Client: The target is a bacterial plasmid stabilization protein: MSFEVRFTEEALDDLERLNAFKLQQAGFDLVQARASLKAIDRGIALLETSPFACRRAEGGDAFLRELVIGFGASGYVVLFEIEDAATVTVLAVRHQREDDYR

The starting nanobody, numbered sequentially, is: QVQLVESGGGLVQPGGSLRLSCVASGFIFSGTKPNFMGWFRQAPGKEREGLSLIRARNGIDTSYSDSVKGRFTISRDNAKNTVYLQMNSLKPEDTAVYYCVAIRFTYDELYAYWGQGTQVTVSS

Folding the sequences together gives this model.
Amino acid sequence: MSFEVRFTEEALDDLERLNAFKLQQAGFDLVQARASLKAIDRGIALLETSPFACRRAEGGDAFLRELVIGFGASGYVVLFEIEDAATVTVLAVRHQREDDYR
Amino acid sequence: QVQLVESGGGLVQPGGSLRLSCVASGFIFSGTKPNFMGWFRQAPGKEREGLSLIRARNGIDTSYSDSVKGRFTISRDNAKNTVYLQMNSLKPEDTAVYYCVAIRFTYDELYAYWGQGTQVTVSS
Repeated sequence: MSFEVRFTEEALDDLERLNAFKLQQAGFDLVQARASLKAIDRGIALLETSPFACRRAEGGDAFLRELVIGFGASGYVVLFEIEDAATVTVLAVRHQREDDYR
Repeated sequence: QVQLVESGGGLVQPGGSLRLSCVASGFIFSGTKPNFMGWFRQAPGKEREGLSLIRARNGIDTSYSDSVKGRFTISRDNAKNTVYLQMNSLKPEDTAVYYCVAIRFTYDELYAYWGQGTQVTVSS
């Protein structure tokens, strides 16, 4: 079974902002920045096969889920919705430690 | 396709100033625009290091490495597809080849497009 993963404009903007922050934090280390993108890509690939394996988002129904992606000392949380039997929509992306700082 | 051409390098005394320019040409950004433009440098015997980035979409959001913060200022002229680096209070340690960069993200890739570089030499 495979899901198509779609992104909202807000989620795309989140990814751009996070990638820019990561690039600055790593001293403009492009190798490190590329590695971060690959970690996110691998996490997104998991949504294609196993979206229901991800935890439920706080305050949401069974179809609003969060994917936790580890990367180095920090990571990312991907908020997504399982739209139907074939579609997942990524709604937002944040740093794992940004619950209080977004 | 994408071409970045730096200018403004040269020889300057310590404490002096230079302004680098980078012109992006051949608007082959059509269909794909960079997310950031900026400056890196490479000193003899060292790895290339990042100095400053400016967000291409708004020309306002900037960032700087600690080594140049307060001395260097990045700016952009969107109408001319040009990015500038104003370098003040130059030190011998700033001697390097300075490269303009345009950076584009996709969901899973980072593309970096480099200019050929311009030499900056800070020496008395």

Consultant: All structures and binding outcomes here come from computed models of the complex, not from measurement.

Client: Is binding better after Glu109→Met in the binder's CDR3, or not?

Consultant: Not better; it is predicted to be about the same, so the start remains the incumbent. Glu109 forms a salt bridge with target Lys38, whereas methionine only grazes target Leu37. New contacts elsewhere, including a bridge from binder Arg57 to target Glu16, may compensate.

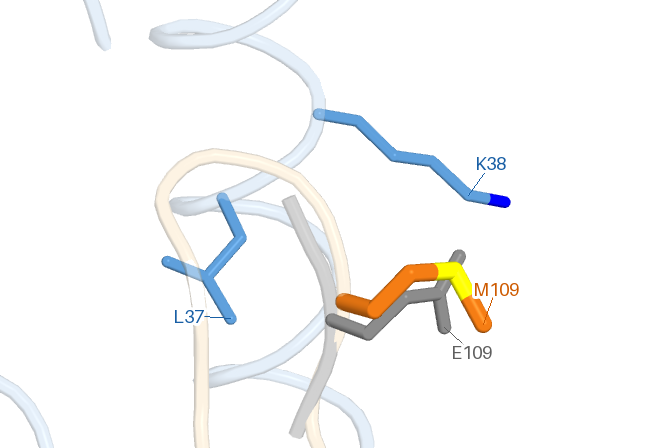
Glu109→Met, with the old side chain gray, the new one orange, and target Leu37 and Lys38 blue. Here and below, any dashes link polar atoms that lie close in one sampled model; the text follows the consensus of the predictions, so the two can differ.

Client: Does the variant with Asn35→Ser in CDR1 and Tyr107→Phe in CDR3 gain or lose affinity against the incumbent?

Consultant: Neither; predicted affinity is roughly conserved, and the incumbent stays. Serine preserves the hydrogen bond to target Glu16, and phenylalanine still rests against target Phe7, so each seems to do its predecessor's main job.

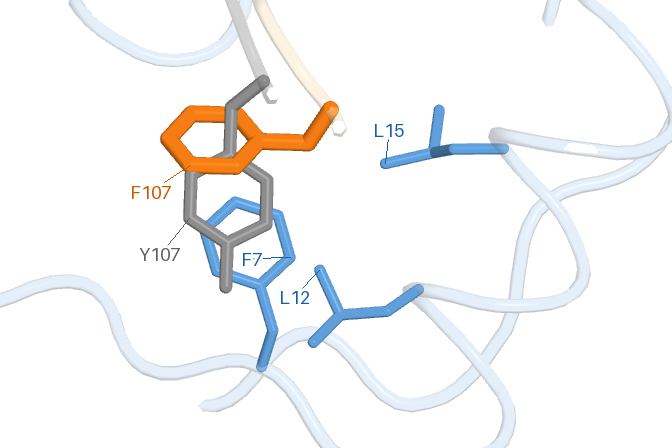
Tyr107→Phe beside target Phe7, Leu12 and Leu15.

Client: How does Tyr107→Arg change affinity?

Consultant: It raises predicted affinity, and this variant becomes the incumbent. The ring's contact with target Phe7 gives way to salt bridges with target Asp41 and Glu48, acids that plausibly suit a long, positive side chain. Binder Glu109 also picks up a bridge to target Arg34.

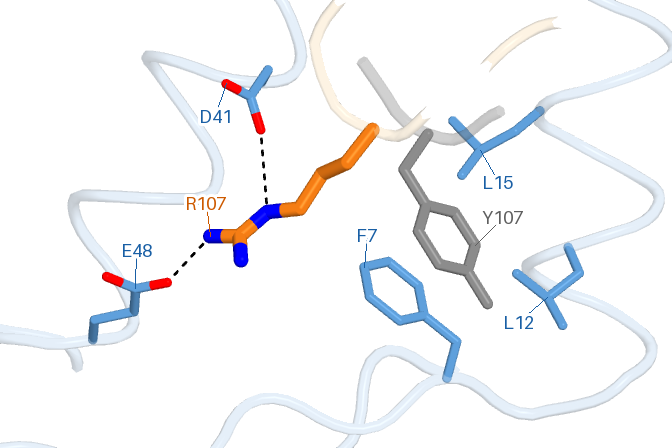
Tyr107→Arg with target Phe7, Asp41 and Glu48.

Client: Would you expect Asn35→Asp with Phe105→Leu to destabilise the complex?

Consultant: Yes, the modelled complex is less stable, so neither is kept. Aspartate puts a negative charge beside target Glu16, where asparagine makes a hydrogen bond. In CDR3, leucine retains phenylalanine's contact with target Asn19 but loses Leu37. Repulsion, reduced packing or both could be responsible.

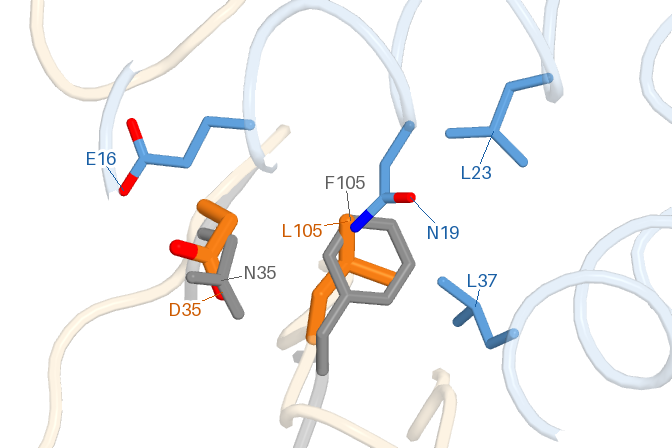
Asn35→Asp and Phe105→Leu near target Glu16, Asn19 and Leu37.

Client: Tell me whether the Arg107→Asn variant gains or loses affinity.

Consultant: It loses predicted affinity, so arginine stays. Short, neutral asparagine hardly reaches target Leu37 and Asp41, and losing the bridges to Asp41 and Glu48 is the likely cause.

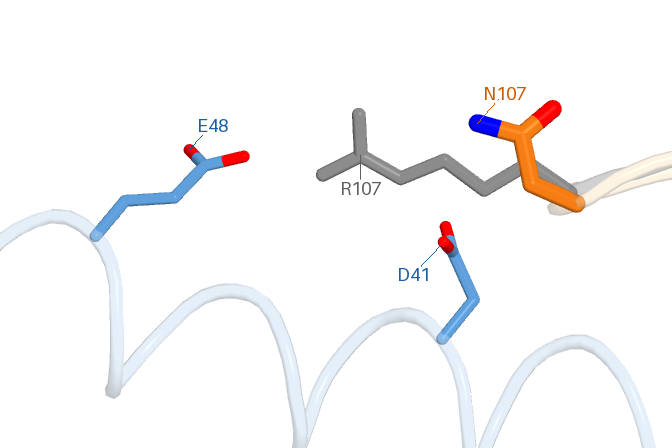
Arg107→Asn with target Asp41 and Glu48.

Client: In what direction, if any, would Asn58→Gly with Ala112→Val move binding?

Consultant: Upward, in the predictions, and both swaps carry forward. In CDR3, the larger valine settles against target Leu30, which alanine only brushes. Position 58 in CDR2 has no lasting target contact either way. Better hydrophobic packing is a plausible reason, but the two effects can't be separated.

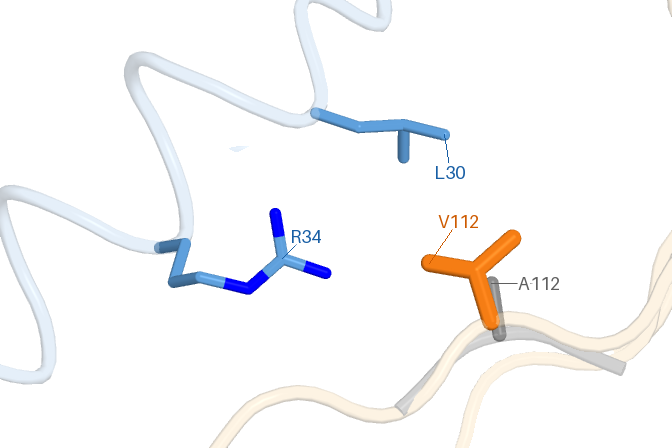
Ala112→Val beside target Leu30 and Arg34.

Client: Is binding better after Glu109→Met on this incumbent?

Consultant: No, it is predicted to be far worse, and glutamate stays. Glu109 now bridges both Arg34 and Lys38 of the target, while methionine just skims Leu37. Binder Asp108 also loses its backbone hydrogen bond to target Lys38. A swap tolerated in the starting design apparently has more to disrupt here.

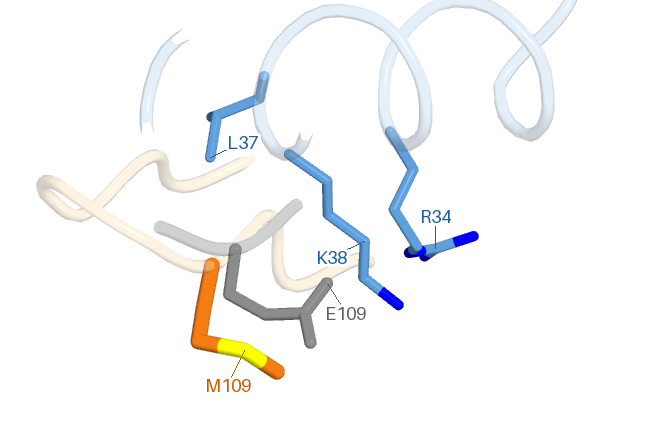
Glu109→Met among target Arg34, Leu37 and Lys38.

Client: Explain whether the Asp108→Arg variant gains or loses affinity compared with the incumbent.

Consultant: It gains predicted affinity and takes over as incumbent. Aspartate at this CDR3 position sits close to target Asp41, negative against negative. Arginine turns that likely repulsion into a salt bridge, while preserving the packing there and the backbone hydrogen bond to target Lys38.

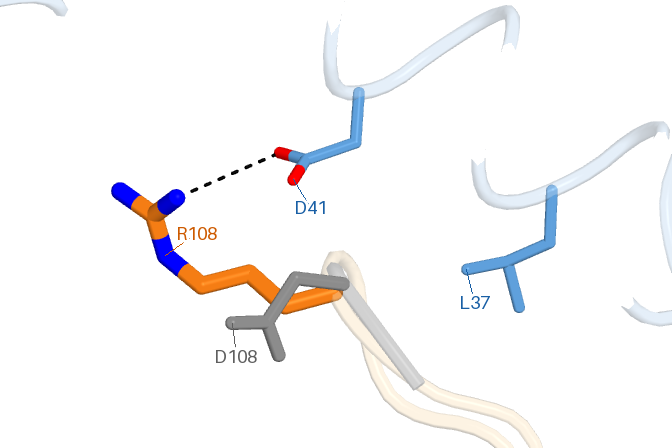
Asp108→Arg beside target Leu37 and Asp41.

Client: How does Arg107→Tyr with Leu110→Phe change affinity?

Consultant: It sharply lowers predicted affinity, so both are dropped. Tyrosine touches target Phe7 and Ile44 but forfeits the Asp41 bridge. Phenylalanine, also in CDR3, lies against target Ala33 and Arg34 as leucine does, yet the backbone hydrogen bond to Arg34 disappears. Binder Arg108 and Glu109 each lose a polar contact too, suggesting the loop sits less well.

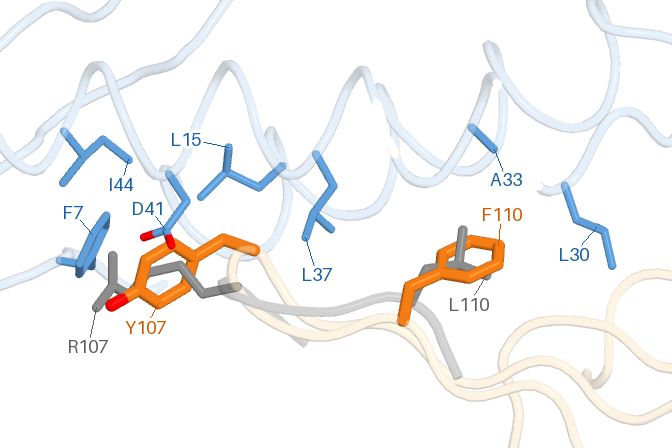
Arg107→Tyr and Leu110→Phe with target Phe7, Ala33, Asp41 and Ile44.

Client: Would you expect Arg108→Asn to destabilise the complex?

Consultant: Yes, the computed complex is destabilised, and the incumbent stands. Asparagine keeps the backbone hydrogen bond to target Lys38 and still touches Asp41, but cannot form a salt bridge. Positive charge here seems to offer more than mere relief from repulsion.

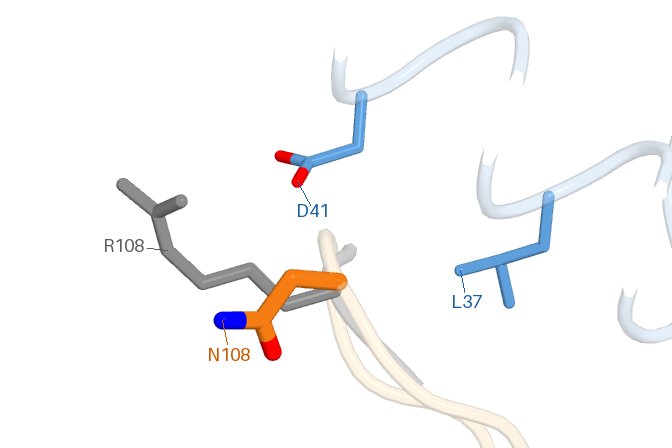
Arg108→Asn beside target Leu37 and Asp41.

Client: Tell me whether the Asp61→Ser variant gains or loses affinity.

Consultant: It loses affinity in the models, so aspartate remains. Either residue at this CDR2 position makes only glancing contact with target Gln24, and packing elsewhere shows both gains and losses. The contacts don't explain this result.

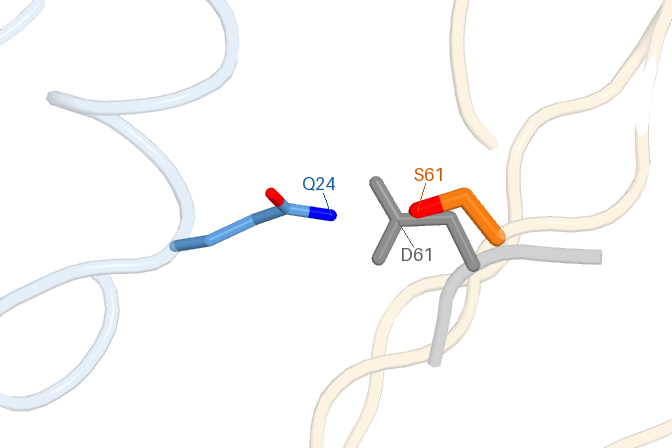
Asp61→Ser near target Gln24.

Client: In what direction, if any, would Arg55→Ile with Phe105→Arg move binding?

Consultant: Steeply downward, by prediction, and neither is adopted. In CDR2, Arg55 bridges to target Glu16, whereas isoleucine finds no consistent partner. Arg105 touches target Leu15, Glu16, Asn19 and Leu37 but gives up Ala20. The lost bridge, or a charge placed among leucines, could account for the drop.

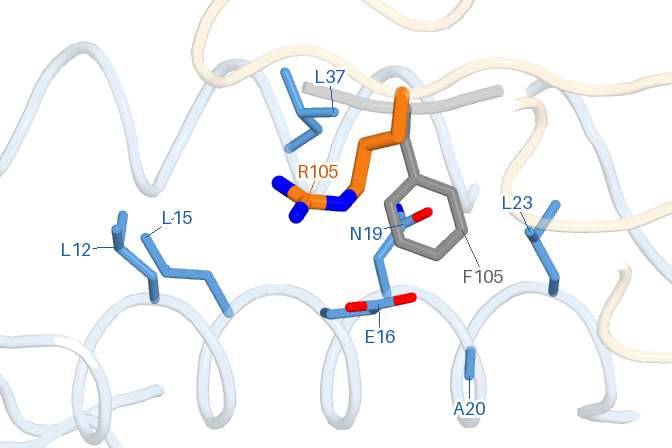
Phe105→Arg among target Leu15, Glu16, Asn19, Ala20 and Leu37.

Client: Is binding better after Arg107→Phe, or not?

Consultant: Not better; predicted binding is much worse, so arginine stays. Phenylalanine lies against target Phe7 and Leu15, just as arginine does in this incumbent. What goes is the bridge to target Asp41, along with binder Arg108's backbone hydrogen bond to target Lys38. Packing alone appears a poor substitute.

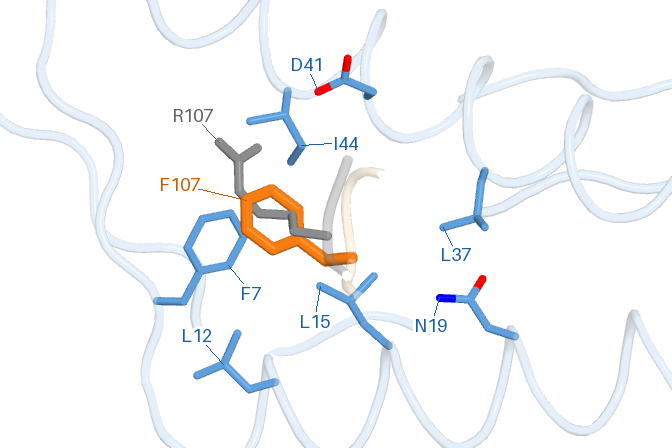
Arg107→Phe with target Phe7, Leu15 and Asp41.

Client: Does the Leu110→Tyr variant gain or lose affinity against the incumbent?

Consultant: It loses a great deal of predicted affinity and is set aside. Tyrosine still touches target Ala33 and Arg34, reaches Leu37 and hydrogen-bonds to Asn19, but the backbone hydrogen bond to Arg34 is gone. Phenylalanine loses that bond too, so a bulky ring may displace the loop.

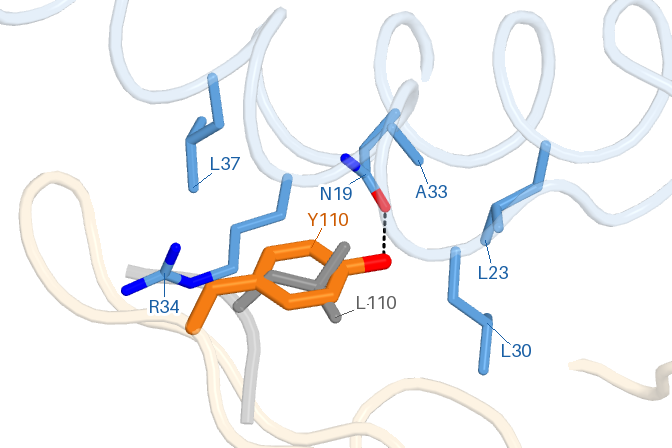
Leu110→Tyr among target Asn19, Ala33, Arg34 and Leu37.

Client: How does Phe105→Arg with Arg107→Asp change affinity?

Consultant: It is expected to lower it greatly, so the incumbent holds. Position 105 trades contacts with target Glu16, Asn19 and Ala20 for Leu15 and Leu37. Asp107 loses arginine's packing and bridge, and scarcely meets target Asp41, which carries the same charge. Either swap could contribute.

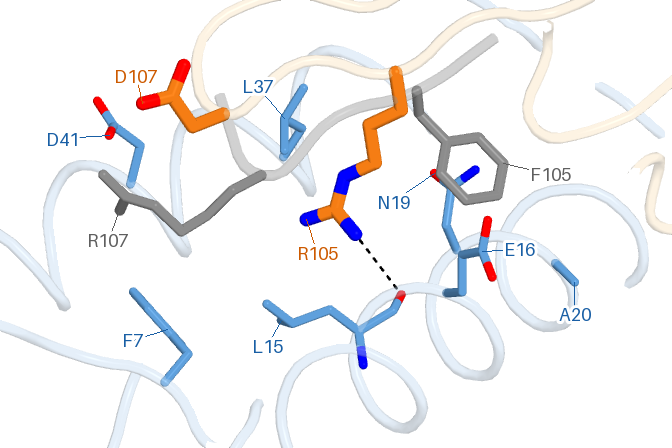
Phe105→Arg and Arg107→Asp with target Leu15, Glu16, Leu37 and Asp41.

Client: Would you expect Phe36→Tyr with Arg107→Tyr to destabilise the complex?

Consultant: Yes, severely in the models, and both are discarded. In CDR1, Phe36 covers target Ala20, Leu23 and Gln24, while tyrosine retains only Ala20, perhaps because its hydroxyl fits poorly. Tyr107 again lacks the bridge to target Asp41, so the loss can't be assigned to one swap.

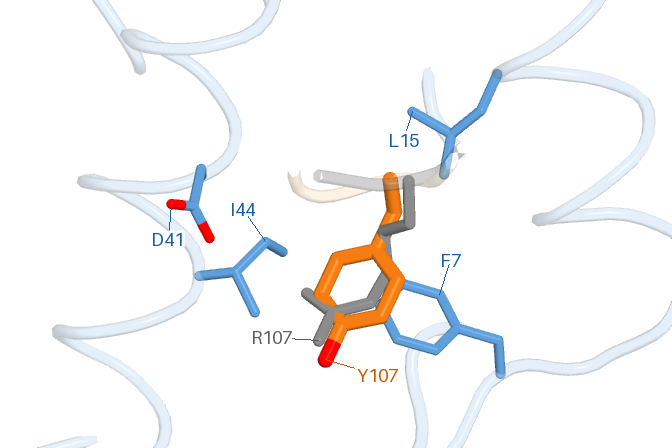
Arg107→Tyr with target Phe7, Leu15, Asp41 and Ile44.

Client: Tell me whether the variant with Phe36→Asn and Leu110→Glu gains or loses affinity.

Consultant: It loses predicted affinity heavily, leaving the incumbent in place. Asn36 hydrogen-bonds to target Glu16 but abandons the ring's packing. Glu110 touches target Arg34 without forming a salt bridge, and loses both the backbone hydrogen bond there and the contact with Ala33. Removing two hydrophobic side chains probably costs more than the polar replacements return.

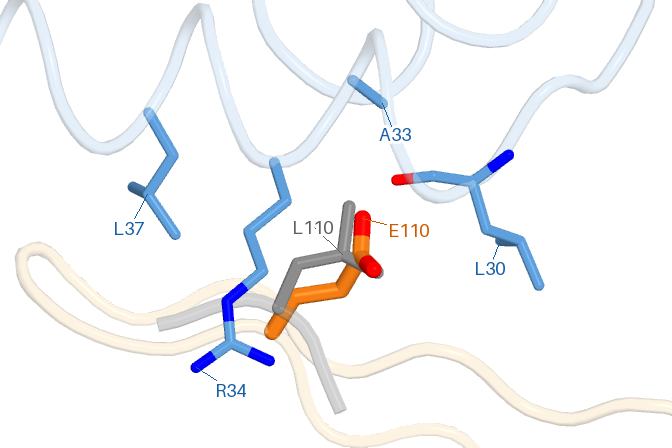
Leu110→Glu among target Leu30, Ala33, Arg34 and Leu37.

Client: Which design comes out best overall?

Consultant: The one carrying Asn58→Gly, Tyr107→Arg, Asp108→Arg and Ala112→Val. It is predicted to bind far better than the start, with a confidently modelled interface. Its sequence is: QVQLVESGGGLVQPGGSLRLSCVASGFIFSGTKPNFMGWFRQAPGKEREGLSLIRARGGIDTSYSDSVKGRFTISRDNAKNTVYLQMNSLKPEDTAVYYCVAIRFTRRELYVYWGQGTQVTVSS

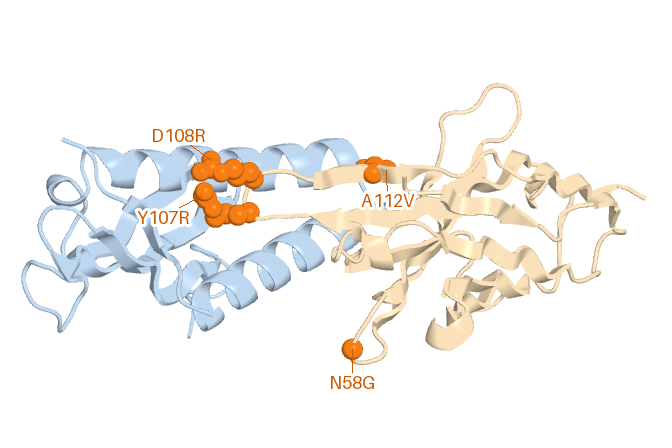
The final complex, with the target pale blue, the binder pale orange, and side chains that differ from the start as orange spheres.

Client: What does this target want from a binder?

Consultant: The predictions favor a CDR3 that matches the charges on the target's helical surface: arginines at binder positions 107 and 108 for target Asp41, and glutamate at 109 for target Arg34 and Lys38. Target Glu16 is met by a salt bridge from binder Arg55 and a neutral hydrogen-bonding residue at 35.

They also favor well-sized hydrophobic side chains: binder Phe36 and Phe105 around target Ala20, binder Leu110 against target Ala33 and Arg34, and probably binder Val112 against target Leu30. The binder's framework adds packing through Phe40, Leu53 and Trp114, though no variant tests them.

They argue against acids facing target Glu16 or Asp41, neutral replacements at binder positions 107 to 109, and aromatic rings at 110. More polar residues at 36 and arginine at 105 also fare badly, though only paired swaps support that.